A phenylalanine set among valines on a beta strand marks this site on the CheW-like domain-containing protein from Treponema, and acidic side chains lie nearby. The binder is a nanobody. Every structure and every effect on binding described here comes from computer prediction, not measurement.

Target sequence: MLENKQTQDSYFSFKLSSVMFSLPVKYVREVFEFEKITPIPNSLAYLKGVMNVRGNVVSIADFRMLFGFECSDDLKGTQIIIMEIPRAGGEKPFPLGIIADSVDVVSPLNLISAESKAYGITEDKAKFVSAVARRDDEFILVLNPEKILEFIESDVSRAVDLLALGRQI

Starting nanobody: QVQLVESGGGLVQSGDSLRLSCTASGRTQFIKSMGWYRQAPGKRRELVADIKRSGKTNYADSVKGRFTISRDNTKDTVYLQMNSLKPEDTAVYYCNAKSLIGGAEYWGKGTQVTVSS

Folding the sequences together gives this model.
Amino acid sequence: MLENKQTQDSYFSFKLSSVMFSLPVKYVREVFEFEKITPIPNSLAYLKGVMNVRGNVVSIADFRMLFGFECSDDLKGTQIIIMEIPRAGGEKPFPLGIIADSVDVVSPLNLISAESKAYGITEDKAKFVSAVARRDDEFILVLNPEKILEFIESDVSRAVDLLALGRQI
Amino acid sequence: QVQLVESGGGLVQSGDSLRLSCTASGRTQFIKSMGWYRQAPGKRRELVADIKRSGKTNYADSVKGRFTISRDNTKDTVYLQMNSLKPEDTAVYYCNAKSLIGGAEYWGKGTQVTVSS
């Protein structure tokens, strides 16, 4: 959502490290409390593993690592947000899980800016943030999951293909 | 916002079985657990069983081995299979859902289970 007057969509807010993020709730399929994921050996650090979600293998990415935030390797107490992300030209949405330190609320947001670099996001990662919103005394960074997927999809697909070949699971 | 609808209550005899169901609607993707509480006349409401989205279950000691909670493939309907029912199981059974968002809890209207001796 890019315009303030058109922010009638509901947004799901959550924390990555100490930074409040959100995304349109339409992308969210399910949220799990973390219990266990199957690691992917020799994968990129932000690709923490996979989960079986109703018979489908879903990759779990740690966006805290993707954004370069400090984070513990211990995932106890985190939540896993399962998204279905539309793809350009594709019919099936792409399933992706992400790790959040905590979940907050679903609410409308007042979008105030498209600039994100002042909030601890490096210039090369600013493209993954589509807007900034303000709620009370805090700022909320609105993710662009489709832009993130464009960036990571080949890495995620390759990791899943390796598991399907029986090398990892 | 989540709405819960129970069904399956009734009058049965001691030793019989009964199956309760509860269907959730609304913002169900944020429900972290669903379960059943019961309240007998003159007693406070107590947990019977719950099931997390992961499938992990928890039971009150008084029903372990007799009751089984489960969930359908959509994760929007939970079931309580109640076997070897006793008169002490007589209560109104309430469906409960706990949300990851804001600590919200949602309750059904309840369904009566009566176990005669």
């Amino acid at each position: 959502m890019l315009e303030n007057k058109q922010t009638q969509d509901s947004y799901f807010s959550f924390k990555l490290s100490s930074v409040m993020f959100s995304l349109p709730v339409k992308y969210v399929r399910e949220v799990f409390e973390f219990e266990k994921i199957t690691p992917i050996p020799n994968s990129l650090a932000y690709l923490k593993g996979v989960m079986n979600v109703r018979g489908n293998v879903v990759s779990i990415a740690d966006f805290r690592m993707l954004f370069g935030f400090e984070c513990s390797d211990d995932l106890k107490g985190t939540q896993i947000i399962i998204m279905e992300i539309p793809r350009a030209g594709g019919e099936k949405p792409f399933p992706l899980g992400i790790i959040a330190d905590s979940v907050d609320v679903v609410s409308p947001l007042n979008l105030i800016s498209a600039e994100s670099k002042a909030y601890g996001i490096t210039e090369d990662k600013a493209k993954f943030v589509s807007a900034v919103a303000r709620r009370d005394d805090e700022f909320i960074l609105v993710l662009n999951p489709e832009k993130i997927l464009e960036f990571i999809e080949s890495d995620v697909s390759r990791a899943v293909d390796l598991l399907a070949l029986g090398r990892q699971i | 916002q989540v709405q819960l609808v129970e069904s399956g209550g009734g009058l049965v005899q001691s030793g019989d079985s009964l199956r309760l169901s509860c269907t959730a609607s609304g913002r169900t993707q944020f429900i972290k657990s669903m379960g059943w509480y019961r309240q007998a006349p003159g007693k406070r409401r107590e947990l019977v069983a719950d099931i997390k989205r992961s499938g992990k279950t928890n039971y009150a000691d008084s029903v372990k081995g007799r009751f089984t909670i489960s969930r359908d493939n959509t994760k929007d309907t939970v079931y309580l299979q109640m076997n070897s029912l006793k008169p002490e199981d007589t209560a109104v059974y309430y469906c409960n859902a706990k949300s990851l968002i804001g600590g919200a809890e949602y309750w059904g209207k309840g369904t009566q289970v009566t176990v005669s001796s």

Residues are numbered sequentially along each chain, not by an antibody scheme. All three of the binder's recognition loops start out touching the target. In CDR1, F30 rests against target F12, V25, V28, V31 and V106. In CDR2, R53 forms a salt bridge with target E30. In CDR3, L100 lies against target V31 and E33, and I101 against target F12 and V105. Each step makes swaps in the baseline, the best binder so far, and is compared with it.

## Step 1: Lysine in CDR3

What does G to K at position 102 do?

Result: The swap is predicted to be harmless but no improvement. Binder G102 only grazes target D104, whereas lysine forms a salt bridge with it. The cost of pulling both charges away from water may cancel their attraction. The baseline stays.

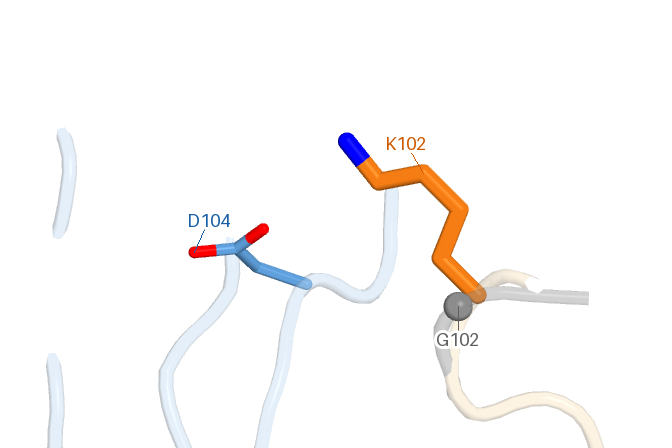
G to K at position 102 beside target D104, with the old residue gray, the new one orange and the target's residues blue. Here and below, any dashes link polar atoms that lie close in one sampled model; the text follows the consensus of the predictions, so the two can differ.

## Step 2: Arginine in CDR2

Does K to R at position 52 make a difference?

Result: The modelled interaction is about as strong as before. Binder K52 has no lasting contact, while arginine reaches target E33 for a salt bridge. Again an added charge pair brings no clear gain, and the swap is left behind.

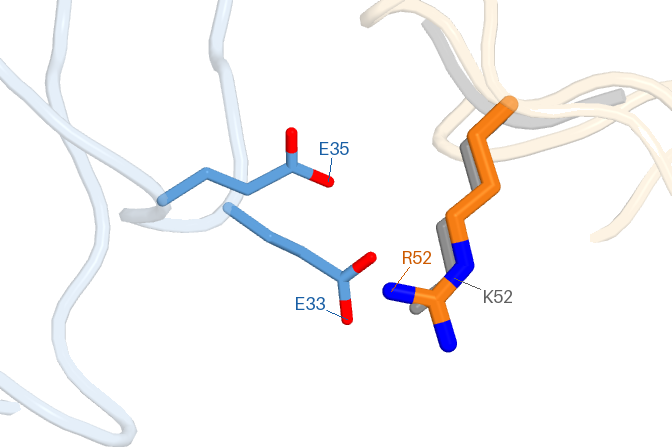
K to R at position 52, with target E33 and E35.

## Step 3: Methionine in CDR3

How does L to M at position 100 fare?

Result: It matches the baseline in silico and is not kept. Methionine retains leucine's contacts with target V31 and E33 and adds target F32, but binder I101 slips off target F12. The gain and the loss may offset each other.

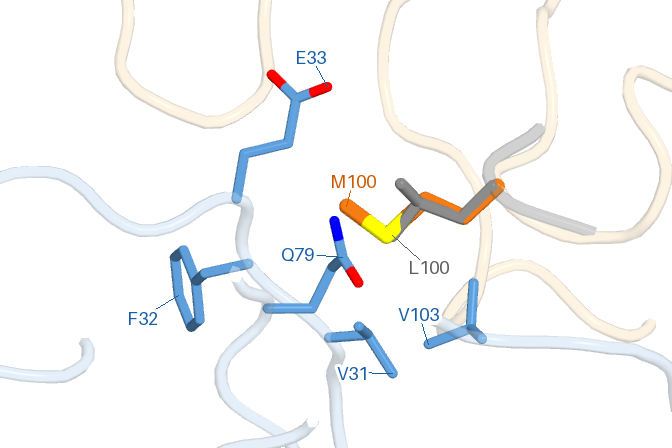
L to M at position 100, with target V31, F32, E33, Q79 and V103.

## Step 4: Tyrosine at 102

What follows from G to Y at position 102?

Result: The modelled interaction gets much weaker, and glycine stays. Where G102 brushed target D104, the tyrosine variant cannot be placed reliably at all. Since lysine is tolerated here, the trouble may be the broad, rigid ring more than the loss of glycine.

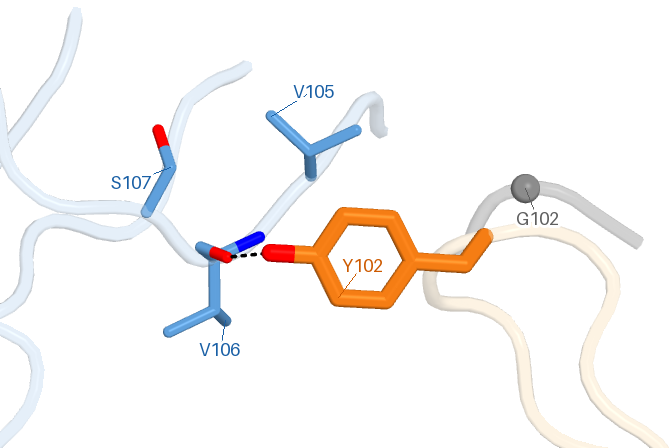
G to Y at position 102, with target V105, V106 and S107.

## Step 5: Polar side chains

What if I to N at position 31, L to H at position 100 and I to N at position 101 come together?

Result: This variant underperforms badly in silico and is dropped. It has no dependable binding geometry. Binder I31 had no stable contact, but L100 and I101 covered a largely nonpolar surface including target F12, V31 and V105. Polar replacements probably suit that surface poorly, though no single swap can be blamed.

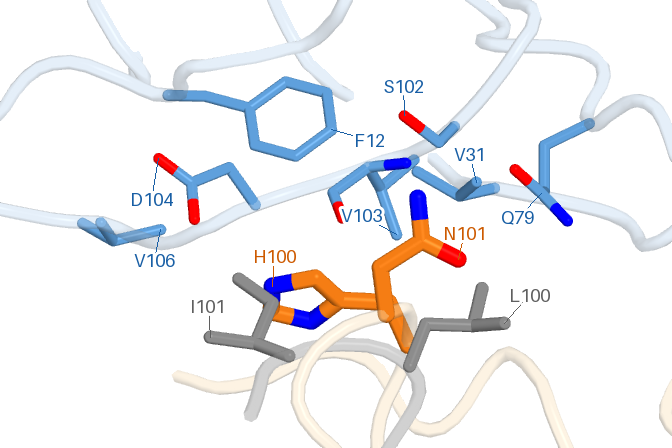
L to H at position 100 and I to N at position 101, laid onto the earlier pose, with target residues including F12, V31 and V106.

## Step 6: Phenylalanine in CDR3

How does the site respond to L to F at position 100?

Result: The modelled interaction gets stronger, and F100 joins the baseline. The ring keeps leucine's contacts with target V31 and E33 and extends to target F32 and Q79. Methionine also reached F32 without benefit, so the advantage may lie in a wider, stiffer surface that fills this spot more fully.

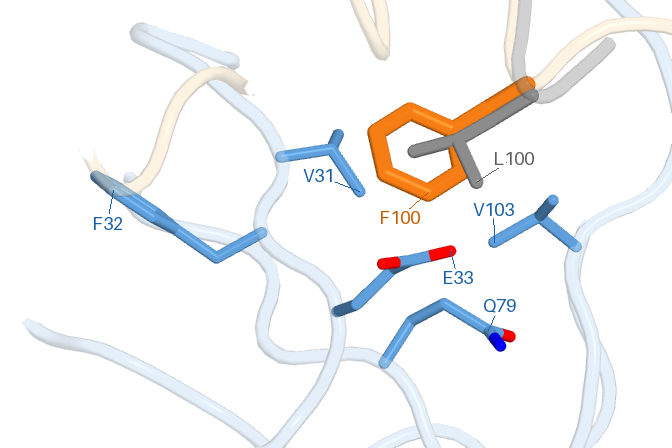
L to F at position 100, with target V31, F32, E33, Q79 and V103.

## Step 7: Reversing a charge

What happens with R to D at position 53, in CDR2?

Result: The swap is predicted to be very harmful and is rejected. Binder R53 lay against target E30 and F32, paired its charge with E30 and hydrogen-bonded to the backbone of target V31. With aspartate, the nanobody sits differently and D53 bonds to target S10. Repulsion from E30 and the loss of a hydrogen-bond donor are plausible causes.

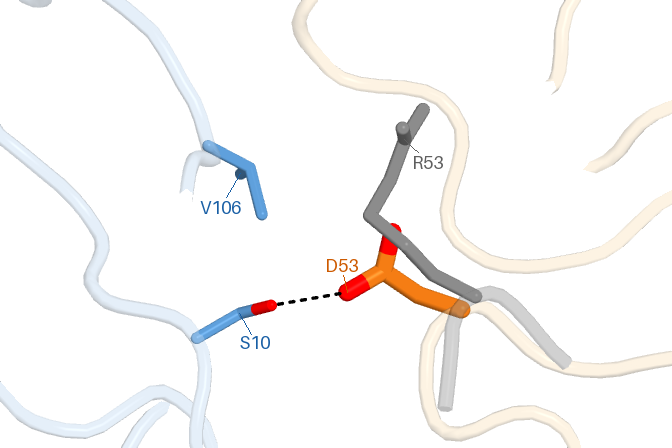
R to D at position 53, with the old binder laid onto the new pose near target S10 and V106.

## Step 8: Swaps in CDR2 and CDR3

How do R to K at position 53, S to N at position 54 and I to Y at position 101 work together?

Result: They underperform by a wide margin in silico, and none is kept. Binder K53 preserves arginine's contacts, but N54 loses serine's hydrogen bond to target E35. Y101 still meets target V105 and V106 but gives up F12. Binder R27 and K32 also lose their packing against the target, although G102 gains a backbone hydrogen bond with target D104. Any of these losses could contribute.

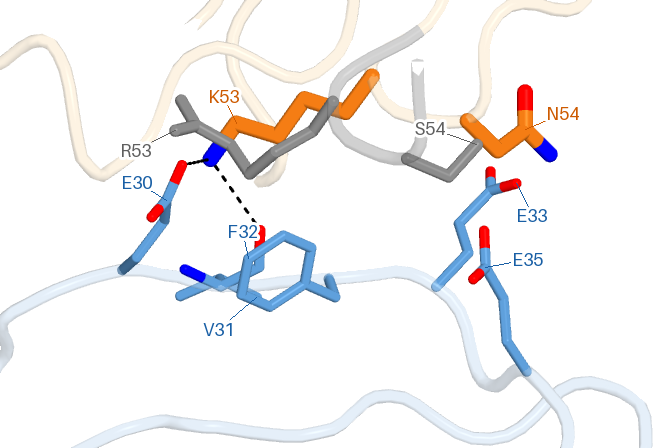
R to K at position 53 and S to N at position 54, with target E30, V31, F32, E33 and E35.

## Step 9: Threonine, leucine and lysine

What about S to T at position 54, I to L at position 101 and G to K at position 102?

Result: The combination outperforms the baseline in silico, and all three swaps carry forward. Binder T54 trades a hydrogen bond to target E35 for packing against it. L101 keeps isoleucine's contacts with target F12, V105 and V106. K102 now lies along target D104, their backbones hydrogen-bonded. That lysine alone made no difference in step 1, on an earlier baseline, so the credit belongs to the set.

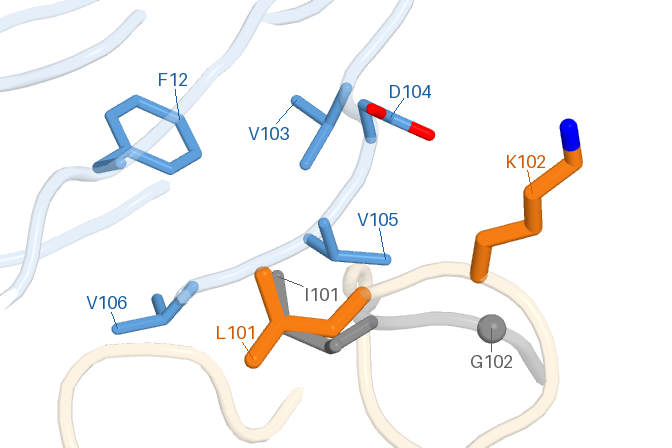
I to L at position 101 and G to K at position 102, with target F12 and V103 through V106.

## Step 10: Tyrosine at 101

What does L to Y at position 101 do on its own?

Result: The modelled interaction becomes far weaker, so leucine remains. As in step 8, tyrosine touches target V105 and V106 but misses F12, and here binder K102 also stops packing against target D104. Leucine and isoleucine both reach F12, which suggests a space shaped for a branched aliphatic side chain.

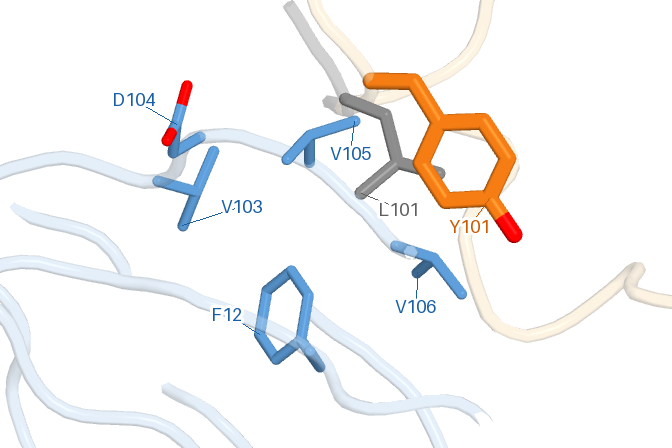
L to Y at position 101, with target F12 and V103 through V106.

## Step 11: A swap in each loop

Where do Q to L at position 29, T to I at position 54 and F to P at position 100 lead?

Result: Together they are predicted to be highly harmful and are discarded. No trustworthy arrangement of the complex emerges. In the baseline, binder Q29 pairs backbones with target V31, T54 touches target E35, and F100 spans target V31, F32, E33 and Q79. Proline removes that aromatic ring and constrains the loop, making it a suspect, but its effect is not isolated.

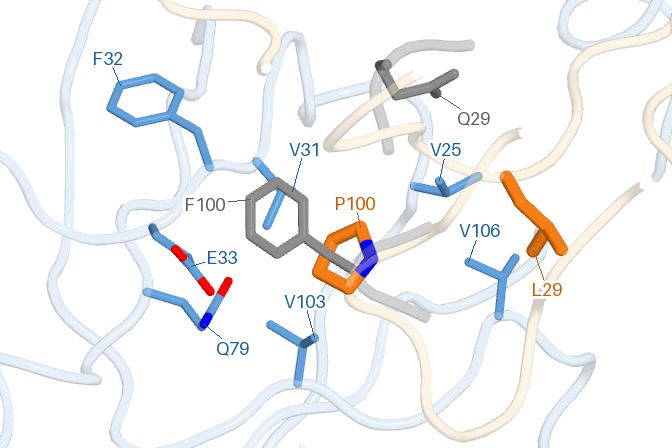
F to P at position 100 and Q to L at position 29, with target residues including V25, V31, F32 and Q79.

## Step 12: Position 52 revisited

Does K to R at position 52 behave differently on the present baseline?

Result: Once more the modelled interaction holds level, and lysine stays. Binder K52 by now forms its own salt bridge with target E33, which arginine simply reproduces. A new contact between binder F100 and target V103 brings no evident benefit.

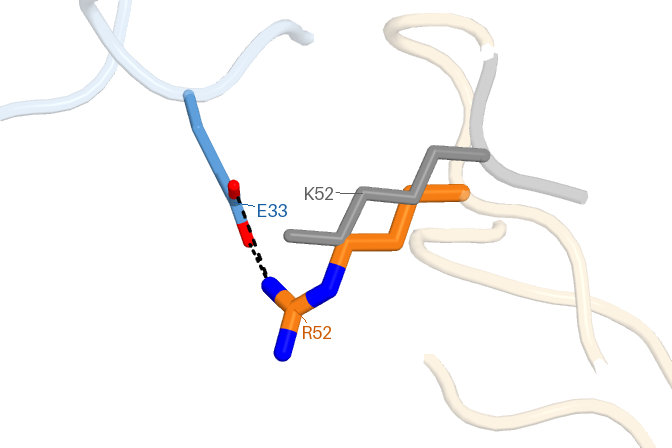
K to R at position 52, with target E33.

## Step 13: Polar for polar

What comes of R to K at position 27, Q to E at position 29 and T to N at position 54?

Result: The variant underperforms in silico and is set aside. Binder R27 bonded to target S10 and leaned on V106, while K27 only skims the surface. Binder E29 keeps the backbone bond with target V31 but loses target V28, and N54 hydrogen-bonds to target E35 in place of packing on it. Looser CDR1 contacts may be responsible, though the swaps cannot be separated.

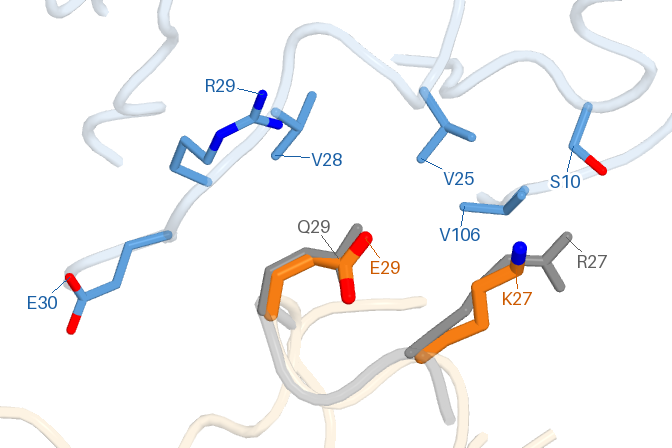
Q to E at position 29 and R to K at position 27, with target S10, V25, V28, R29, E30 and V106.

## Step 14: Asparagine in CDR2

What is the effect of R to N at position 53?

Result: The swap is predicted to be helpful, and N53 enters the baseline. Arginine's salt bridge with target E30 disappears, but asparagine hydrogen-bonds to E30 and to the backbone of target V31 while staying against target F32. Its own backbone also bonds to target R54. Well-placed hydrogen bonds from a short, neutral amide appear to be worth more here than a charge on a long, flexible chain.

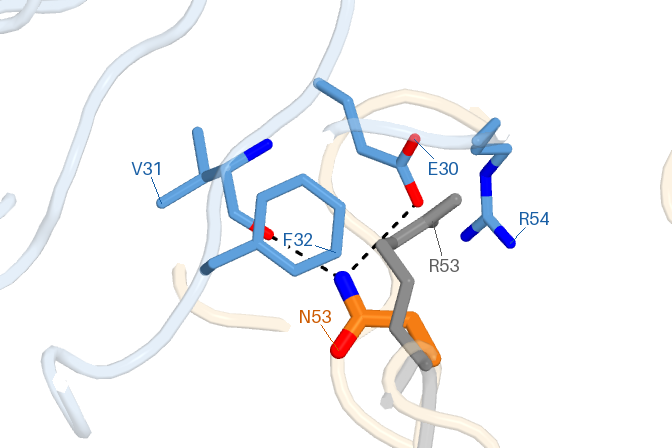
R to N at position 53, with target E30, V31, F32 and R54.

## Step 15: Serine in CDR2

How does N to S at position 53 compare?

Result: The modelled interaction gets weaker, so asparagine is retained. Serine loses the hydrogen bonds and scarcely reaches target V31 and F32, probably because it is too short. Binder K32 also loses a salt bridge with target E33. New contacts from binder T54 to target E35 and binder K75 to target E30 do not make up the difference.

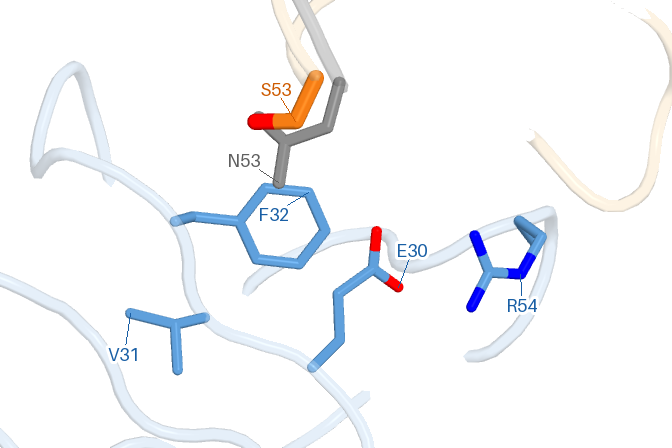
N to S at position 53, with target E30, V31, F32 and R54.

## Step 16: Arginine in CDR1

What changes with Q to R at position 29?

Result: This swap is predicted to be harmful and is not adopted. Binder Q29 rested against target V28 and R29 and paired backbones with target V31. The new arginine bonds to the backbones of target V25 and V28, but the V31 pairing vanishes, as does the bond from binder N53 to target E30. A change in one loop seems to unsettle another.

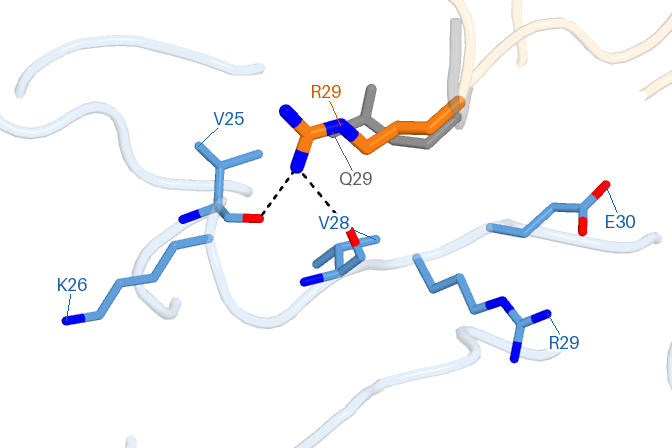
Q to R at position 29, with target V25, K26, V28, R29 and E30.

## Step 17: Valine in CDR1

How does Q to V at position 29 turn out?

Result: Valine underperforms glutamine in silico, and the baseline stands. It touches target R29 but loses target V28 and the backbone bond with V31, and binder N53 again lets go of target E30. A long, charged residue and a short, nonpolar one lose the same hydrogen bonds, suggesting that glutamine helps hold the binder in register with this strand.

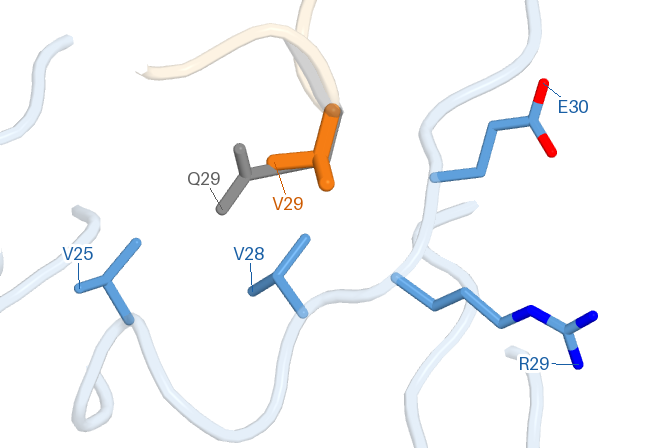
Q to V at position 29, with target V25, V28, R29 and E30.

## What this target wants

The best design is the baseline from step 14, which far outperforms the starting nanobody in silico. It carries N53, T54, F100, L101 and K102.

Final nanobody: QVQLVESGGGLVQSGDSLRLSCTASGRTQFIKSMGWYRQAPGKRRELVADIKNTGKTNYADSVKGRFTISRDNTKDTVYLQMNSLKPEDTAVYYCNAKSFLKGAEYWGKGTQVTVSS

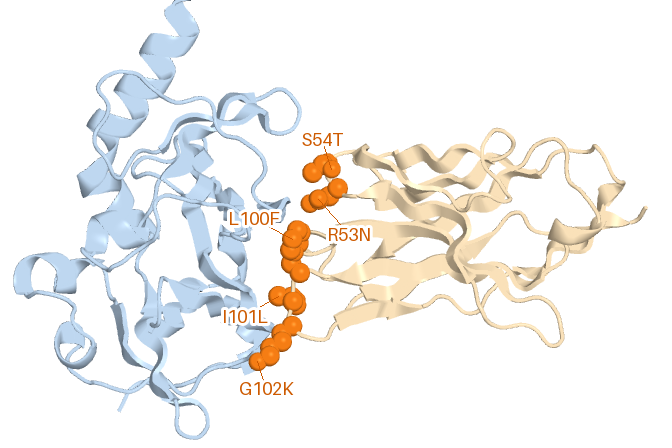
The whole final complex, with the target pale blue, the binder pale orange and side chains that differ from the start as orange spheres.

The predictions favor a nonpolar core built from binder positions 30, 100 and 101. F30, never varied, sits among target F12 and its neighboring valines. Position 100 does best with phenylalanine, reaching target F32 and Q79, while position 101 suits leucine or isoleucine, which stay in touch with target F12.

Around that core, they favor hydrogen bonds involving the target's backbone. Binder Q29 pairs with target V31, N53 links target V31 and E30, and K102 pairs with target D104. Binder R27 adds packing on target V106, and K32 a salt bridge with target E33. T54 and K102 are supported only as part of a combination, and T54 has no steady contact in the final model. Framework R71 sits near the like charge of target R54, a possible liability left untested.

The predictions argue against tyrosine at 101 or 102, aspartate or serine at 53, and arginine or valine at 29. Combinations that put polar residues at 100 and 101, or proline at 100, also fare poorly. Added salt bridges alone bring no computed gain, so the models point toward close fit and well-placed hydrogen bonds ahead of extra charge.